User: The target is demethylmenaquinone methyltransferase from Bacteroidota: METKHEHPEDKRRSLYRMFTRVPSSYDLMNRLLTLGLDERWRKKAAKKCLAAGPSRVMDLCTGTGDMVMHLSRLSKNGKRELHALDFSPPMLNLARKKVAKKALIPIRFTEGDAASMPYETGYFDAITVGFAFRNLTYRNPHTPDHLSEILRIIRKDGRLVIVETAQPDNRLLKFLFRLYMKVFVARLGGWISGHRAAYRYLAYSAIHYYTPAEIKELLLQSGFSRVETYPLMGGIAAIYVAVK

The starting design is a 72-residue minibinder: MDERDRIFFEDKEFQRRNRDKISSEEAYSYVSFAYFLVAVALRLSSDPEEREDFRNVLEQYSRVMDYIRRNS

Folding the sequences together gives this model.
């Protein structure tokens, strides 16, 4: 990929950045796995999170901070306390750098374990999880701790908003998406030798992850009073809004 | 080690070792399949906002495919 001069059109600038200026291979990989729609879907989830006007909001498993940046940008006219928690110091370092130049309101970053979060019971009005809920719940022995801690720190009538890959209802889309994931793994496996286990986990977990109905039941069983599901792209992804 | 830590650690190595290894033919094929999948999703969607998102992504993929073809 050669370095290109910037063009005046927004579309050309977006295209250039899509392939040449992705901040990390983690972000590029997420972009490819979500067909270039991950940021649009994060923004929709952030809007749903902020719709009820929460004062204290946390992005759980924030990674490189993409979701919390959406929360910050959508909060510029309001007084809101934003937190972001992740277990990974390298991810938080990237998130802090991204935020330092761009966030419109301060974000409090915390290194922490989702199974034992350093917050009071009922501290947050809302929590977001962007493309990380699969990691907290799929074949994870600490899933009960993750879910009980999430529920604990949300206030009564507070909201958990999740955006995550899902199982498409349409049989054609399901087939094509599964084929896409298989092709993606094969081609990137040749492209990035030495990363096969991680890619196989990502593709396998996405293809075999719980259905929206199973996620809804998991959240209700953990103690949320109701869950709404919003399918994205025919079910390739979904937003869940769970109320304590 | 958390799966996200492993992916992030490998990510630094990924950028260093593999930035220029994918062939133009492989890149074109990958983007073409992604294009097709989004085009199918567009035909199946009735949500105007979602359809606009898909059109924008399809435009981006089309420009990328043209760029790859002209520079391969």
């Amino acid at each position: 990929m050669e370095t290109k001069h910037e063009h005046p059109e927004d579309k050309r600038r977006s295209l250039y950045r899509m392939f040449t200026r992705v901040p990390s291979s983690y972000d590029l990989m997420n972009r490819l796995l979500t067909l270039g729609l991950d940021e649009r879907w994060r923004k929709k989830a952030a809007k749903k999170c902020l719709a009820a006007g929460p004062s204290r909001v946390m992005d759980l498993c924030t990674g490189t901070g993409d979701m919390v940046m959406h929360l910050s940008r959508l909060s510029k006219n309001g007084k809101r306390e934003l937190h972001a928690l992740d277990f990974s110091p390298p991810m938080l370092n990237l998130a802090r750098k991204k935020v330092a130049k761009k966030a419109l309101i301060p974000i409090r970053f915390t290194e922490g374990d989702a199974a034992s979060m350093p917050y009071e019971t009922g501290y947050f009005d809302a929590i977001t999880v962007g493309f990380a809920f699969r990691n907290l719940t799929y074949r994870n022995p600490h899933t009960p701790d993750h879910l009980s801690e999430i529920l604990r720190i949300i206030r009564k009538d507070g909201r958990l908003v999740i955006v995550e890959t899902a199982q498409p209802d349409n049989r054609l889309l399901k087939f094509l998406f599964r084929l896409y994931m298989k092709v993606f793994v094969a081609r990137l496996g040749g492209w990035i030798s030495g990363h096969r286990a991680a890619y196989r986990y990502l593709a396998y977990s996405a293809i075999h992850y719980y259905t929206p109905a199973e996620i809804k039941e998991l959240l209700l069983q953990s103690g949320f009073s109701r869950v709404e599901t919003y399918p994205l792209m025919g079910g390739i992804a979904a937003i869940y809004v769970a109320v304590k | 080690m958390d799966e996200r830590d492993r992916i992030f650690f490998e990510d630094k190595e990924f950028q260093r070792r593999n930035r220029d290894k994918i062939s133009s033919e492989e890149a074109y094929s990958y983007v073409s399949f992604a294009y097709f999948l989004v085009a199918v999703a567009l035909r199946l969607s009735s949500d105007p906002e979602e359809r606009e998102d898909f059109r924008n992504v399809l435009e981006q993929y089309s420009r990328v495919m043209d760029y790859i073809r002209r520079n391969s």

Where does it sit?

Reply: Every structure and binding effect here is predicted, and none is measured. The binder's second helix lies on a hydrophobic target patch that includes Leu35, Leu176, Tyr180 and Met233. Its third helix reaches target Arg40 and Lys44, and its first passes target Ser25 and Trp191. Each trial modifies the incumbent, the best design so far, and is compared with it.

User: Tighter or looser binding with histidine in place of binder Leu44?

Reply: Looser, the prediction says. Leu44, on the second helix, rests against target Leu173, whereas histidine finds no steady partner and the pose shifts. A polar ring probably suits this greasy spot less well.

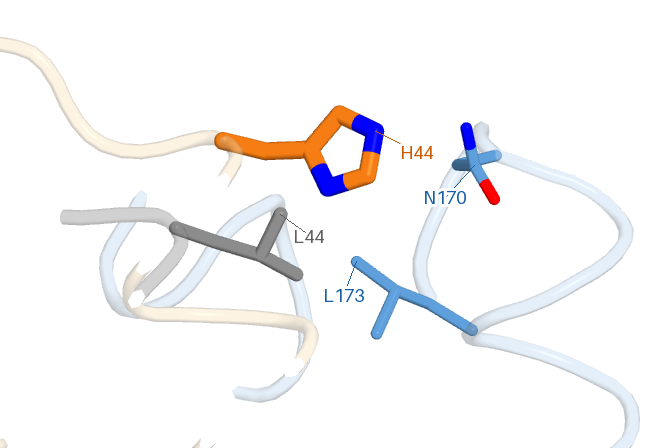
Histidine replaces binder Leu44 near target Asn170 and Leu173, with the old side chain gray, the new one orange and target residues blue. Only one of the repeated predictions is pictured each time, with dashes for its possible hydrogen bonds; only those that persist from model to model count as bonds in the text.

User: With phenylalanine in place of Glu50, does the binder become less sticky?

Reply: Yes, far less sticky in the model. Glu50, on the third helix, hydrogen-bonds to the backbone of target Met233. Phenylalanine's side chain cannot, which may be why no reliable pose emerges.

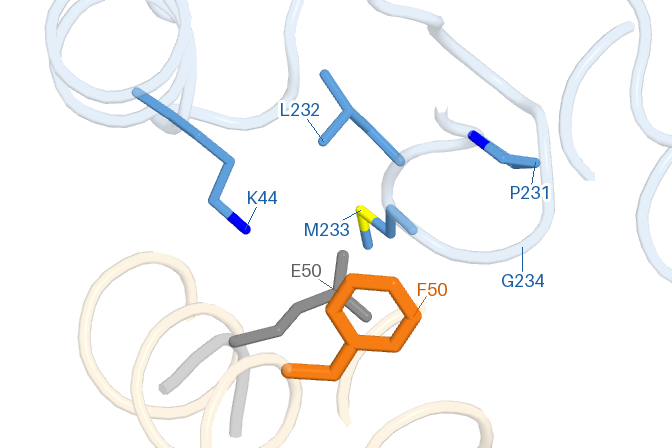
Phenylalanine replaces binder Glu50 near target Lys44 and Met233.

User: Does the modelled complex tighten or loosen with leucine in place of both binder Glu3 and Asp11, histidine in place of Arg17 and tryptophan in place of Asp53?

Reply: It is predicted to loosen greatly, with no trustworthy pose. The new side chains cannot reproduce Asp11's hydrogen bonds to target Ser25 and Tyr26 or Asp53's salt bridges to target Arg40 and Lys44, but no single replacement can be blamed.

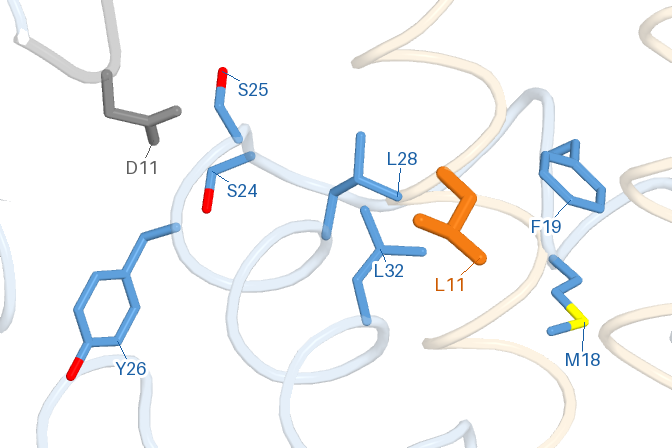
Leucine replaces binder Asp11 near target Ser25 and Tyr26, with the variant laid onto the earlier pose.

User: Evaluate glutamine in place of binder Asp11.

Reply: It probably matches the incumbent, which stays. Glutamine touches target Ser25 and Tyr199 without aspartate's hydrogen bonds, suggesting that those bonds are dispensable.

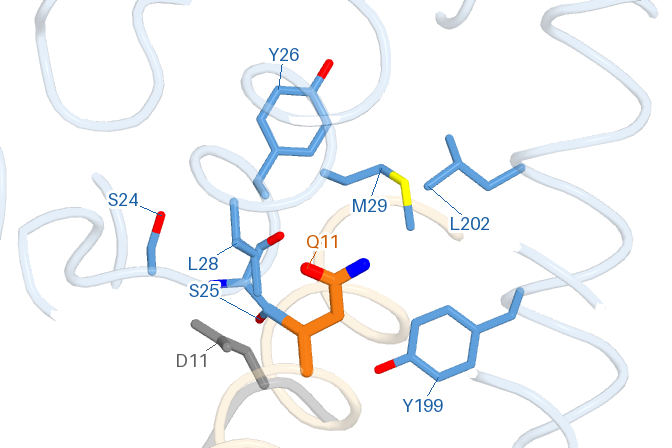
Glutamine replaces binder Asp11 near target Ser25, Tyr26 and Tyr199.

User: Tighter or looser with tyrosine in place of binder Val57?

Reply: Much looser, by prediction. Valine fits against target Leu37 and Arg40 from the third helix. Tyrosine may be too bulky there, though the variant cannot be placed with confidence.

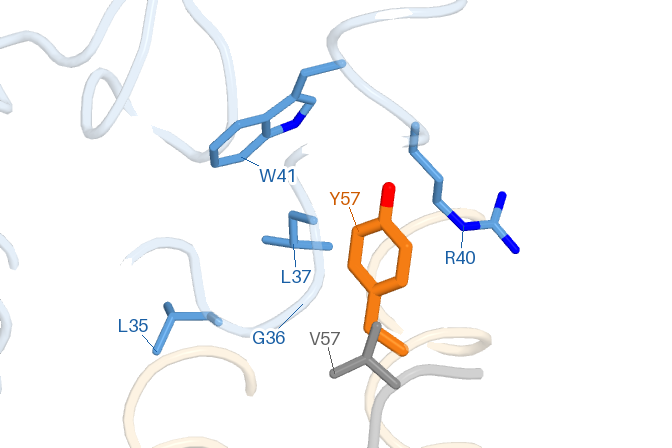
Tyrosine replaces binder Val57 near target Leu37 and Arg40.

User: Is the binder less sticky with phenylalanine in place of its own Leu37?

Reply: Yes, it is expected to be far less sticky. This second-helix leucine nestles among target Leu35, Leu176, Phe177 and Tyr180. The variant has no dependable pose, perhaps because a rigid ring fits that pocket poorly despite being hydrophobic.

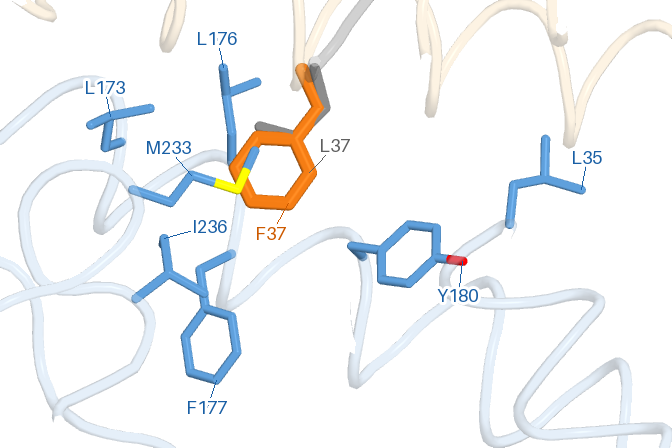
Phenylalanine replaces binder Leu37 among target Leu35, Leu176, Phe177 and Tyr180.

User: Does the complex tighten or loosen with methionine in place of binder Arg4, glutamate in place of Asp11, glutamine in place of Phe14 and serine in place of Val38?

Reply: The modelled complex loosens greatly, and its pose is uncertain. In the incumbent, Phe14 meets target Trp191 and Ile192, and Val38 meets target Met233. Making both polar may be costly, but their effects are not isolated.

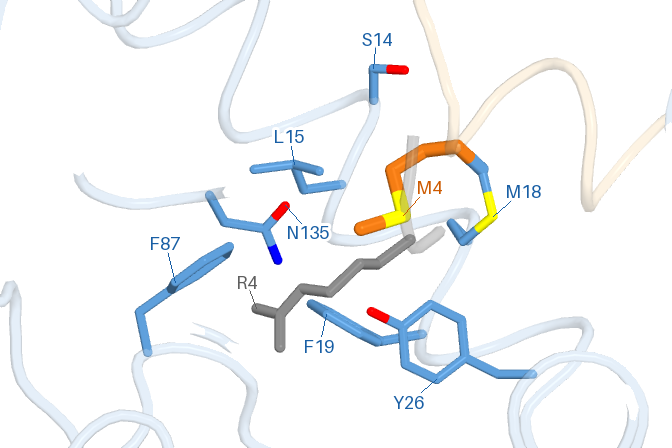
Methionine replaces binder Arg4 near target Met18, Phe19 and Tyr26.

User: How does leucine in place of binder Glu49 compare with the incumbent?

Reply: It probably underperforms. Glu49 lies against target Lys44, and leucine leaves no convincing pose. Losing a negative charge beside that lysine is a plausible cause.

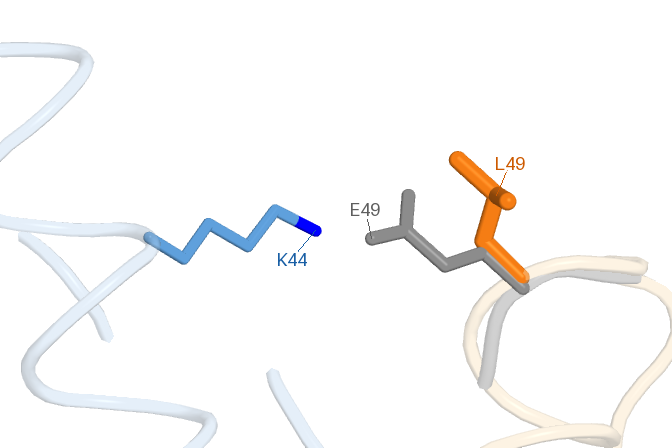
Leucine replaces binder Glu49 beside target Lys44.

User: Tighter or looser with asparagine in place of binder Asp53?

Reply: Far looser in the prediction, with no reliable placement. Asp53 forms salt bridges with target Arg40 and Lys44. Asparagine is similar in size but neutral, so the charge appears to be what matters.

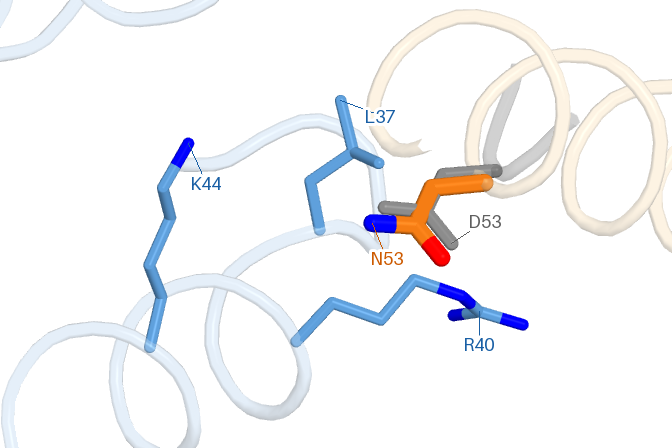
Asparagine replaces binder Asp53 near target Arg40 and Lys44.

User: With only methionine in place of Arg4, is the binder less sticky?

Reply: No, it is modelled as about equally sticky. The salt bridge to target Asp86 and hydrogen bond to target Cys61 disappear, methionine has no steady partner, and the pose shifts. Those loop contacts seem to add little. The starting design remains the incumbent.

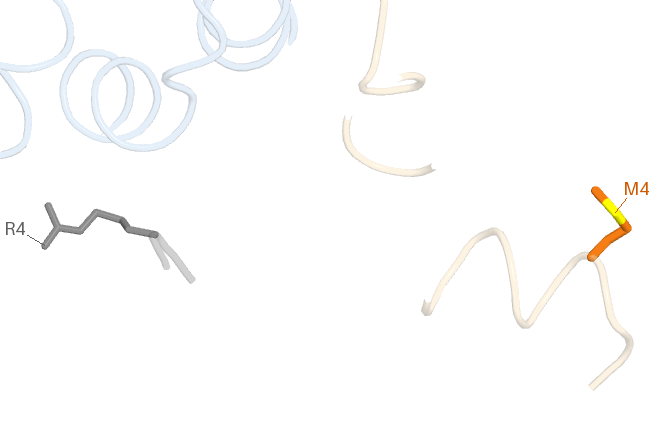
Methionine replaces binder Arg4, with the old binder laid onto the new pose and no target residue close enough to draw.

User: Does phenylalanine in place of binder Tyr30 tighten or loosen the complex?

Reply: It tightens the modelled complex and is carried forward. This second-helix ring keeps its contacts with target Leu32 and Phe184 but loses its hydrogen bond to target Tyr180. The hydrophobic surroundings may prefer a ring without a hydroxyl, although the pose also shifts.

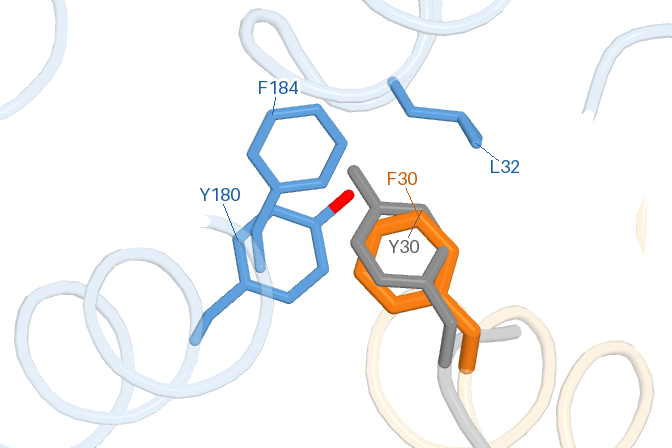
Phenylalanine replaces binder Tyr30 near target Leu32, Tyr180 and Phe184.

User: Evaluate leucine in place of binder Asp11 against this incumbent.

Reply: It is predicted to outperform it by a wide margin and becomes the incumbent. Aspartate, which hydrogen-bonds to target His195 in the preceding pose, gives way to leucine against target Leu32, and the binder shifts again. Hydrophobic burial plausibly explains the gain. The same replacement appears in an earlier group that fares badly, so a group's result need not apply to each member.

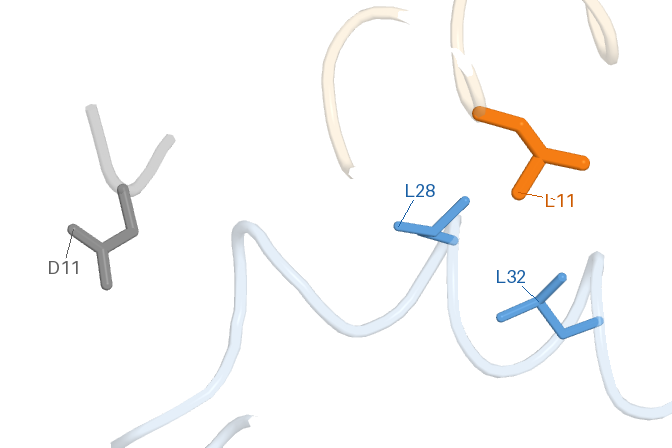
Leucine replaces binder Asp11 near target Leu28 and Leu32, with the old binder laid onto the new pose.

User: Tighter or looser with methionine in place of binder Phe54?

Reply: Neither, really, in the model, so Phe54 stays. On the third helix, methionine keeps touching target Met233 but loses target Leu37. A new contact between binder Val38 and target Leu35 may compensate.

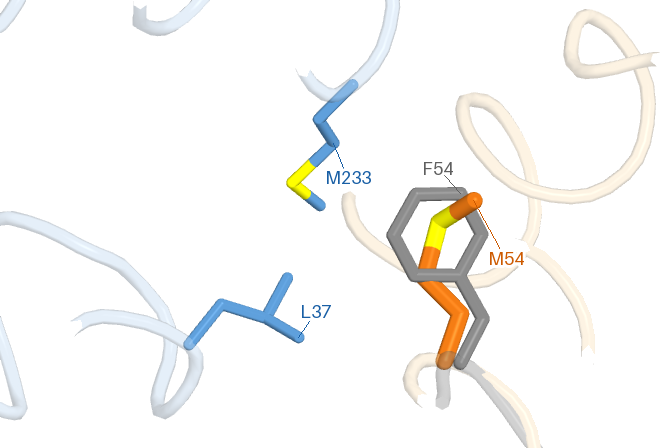
Methionine replaces binder Phe54 near target Leu37 and Met233.

User: Is the binder less sticky with tryptophan in place of its Phe30, histidine in place of Phe33, phenylalanine in place of Leu37 and isoleucine in place of Phe54?

Reply: Yes, far less sticky, as computed. His33 loses the packing against target Leu179, Tyr180 and Val183, and Ile54 only grazes target Met233. Binder Trp30 and Phe37 still contact the target, the latter more widely than leucine, but the individual effects cannot be separated.

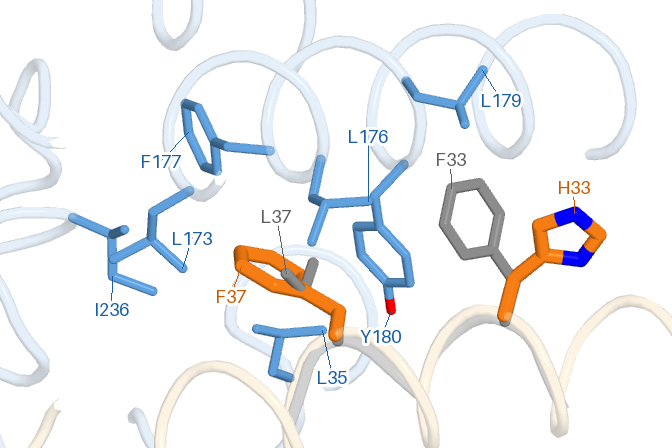
Phenylalanine replaces binder Leu37 and histidine replaces Phe33 near target Leu176, Leu179 and Tyr180.

User: Does the complex tighten or loosen with isoleucine in place of binder Asn18, serine in place of Glu26 and tryptophan in place of both Val38 and Glu49?

Reply: It loosens sharply in the model, leaving no credible pose. Val38 sits against target Met233, where tryptophan could crowd the interface. Removing the acids near target Arg187 and Lys44 could also contribute.

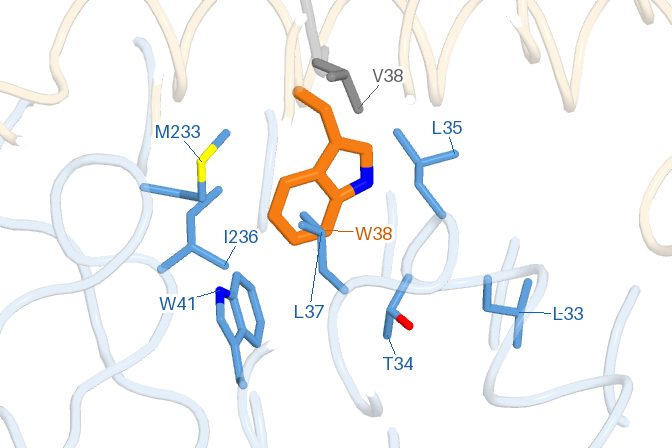
Tryptophan replaces binder Val38 near target Leu35, Leu37 and Met233.

User: Evaluate isoleucine in place of binder Gln15, tyrosine in place of Phe33, serine in place of Ala39 and aspartate in place of Glu59.

Reply: This variant probably outperforms the incumbent, and all four replacements are carried forward. Tyr33 still lies against target Leu179 and Tyr180 and adds a hydrogen bond to the backbone of target Leu176. The other three make no steady target contact, while binder Leu11 and Phe14 newly reach target Leu28 and Met29, respectively. Tyrosine is a tempting explanation, but no trial isolates it.

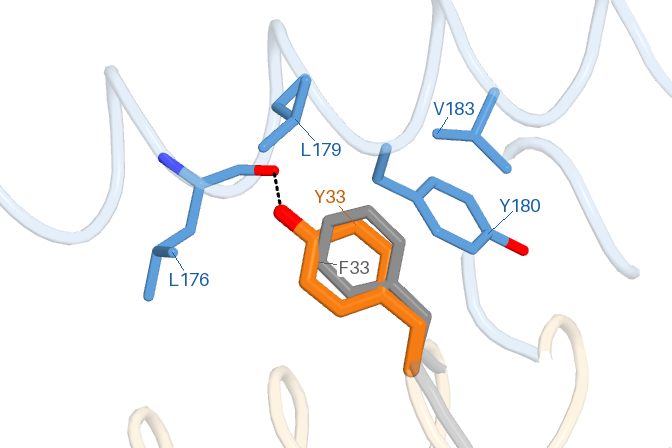
Tyrosine replaces binder Phe33 near target Leu176, Leu179 and Tyr180.

User: Tighter or looser with leucine in place of binder Val40?

Reply: Predicted binding is about the same, so valine stays. Leucine trades target Leu176 for target Leu173, which binder Leu44 stops touching. The packing seems merely redistributed.

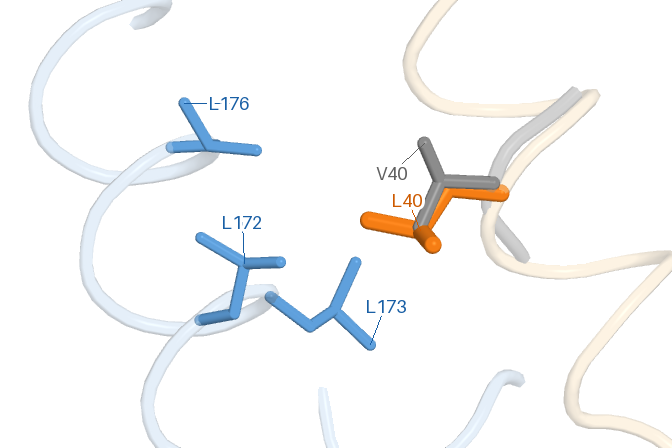
Leucine replaces binder Val40 near target Leu173 and Leu176.

User: With leucine in place of Phe54, does the binder become less sticky?

Reply: Yes, it is predicted to be less sticky. Both side chains touch target Leu37 and Met233, so the local contacts do not explain it. Losses elsewhere may matter, including binder Glu3's salt bridge to target Arg40 and the first helix's packing against target Leu28 and Met29.

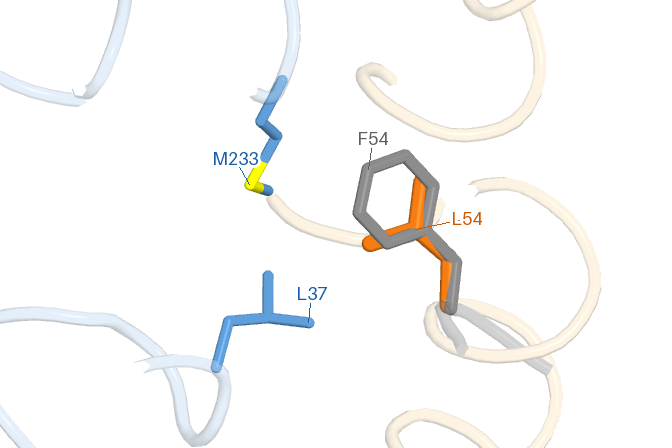
Leucine replaces binder Phe54 near target Leu37 and Met233.

User: Which design is best overall?

Reply: The best is the incumbent: MDERDRIFFELKEFIRRNRDKISSEEAYSFVSYAYFLVSVALRLSSDPEEREDFRNVLDQYSRVMDYIRRNS

It carries Leu11, Ile15, Phe30, Tyr33, Ser39 and Asp59, and is predicted to bind far better than the start, with a confidently modelled interface.

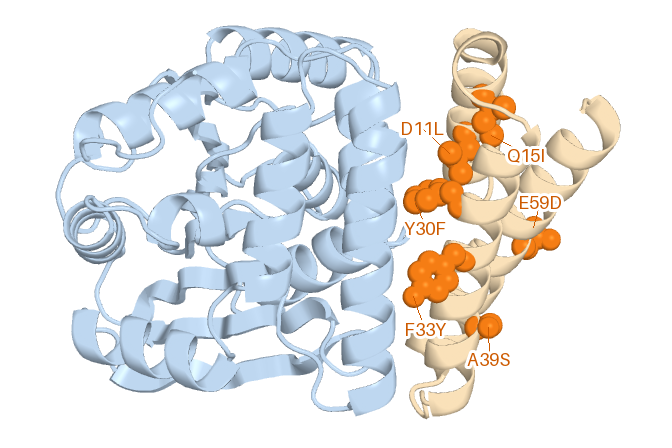
The final complex shows the target in pale blue, the binder in pale orange and side chains that differ from the start as orange spheres.

User: What does this target want from a binder?

Reply: The predictions favor a closely fitted hydrophobic face. That means binder Leu11 against target Leu28 and Leu32, binder Phe30 against target Leu32 and Phe184, and binder Leu37 in the pocket by target Phe177. They also favor tyrosine or phenylalanine at binder position 33, phenylalanine or methionine at 54, and compact valine at 57.

Beside that face, they favor acids on the third helix: Asp53 for target Arg40 and Lys44, Glu50 for the backbone of target Met233 and, less strongly, Glu49 near target Lys44. They argue against neutralizing these acids, putting aromatic rings at binder positions 37 or 57, or using histidine at 44 or leucine at 54.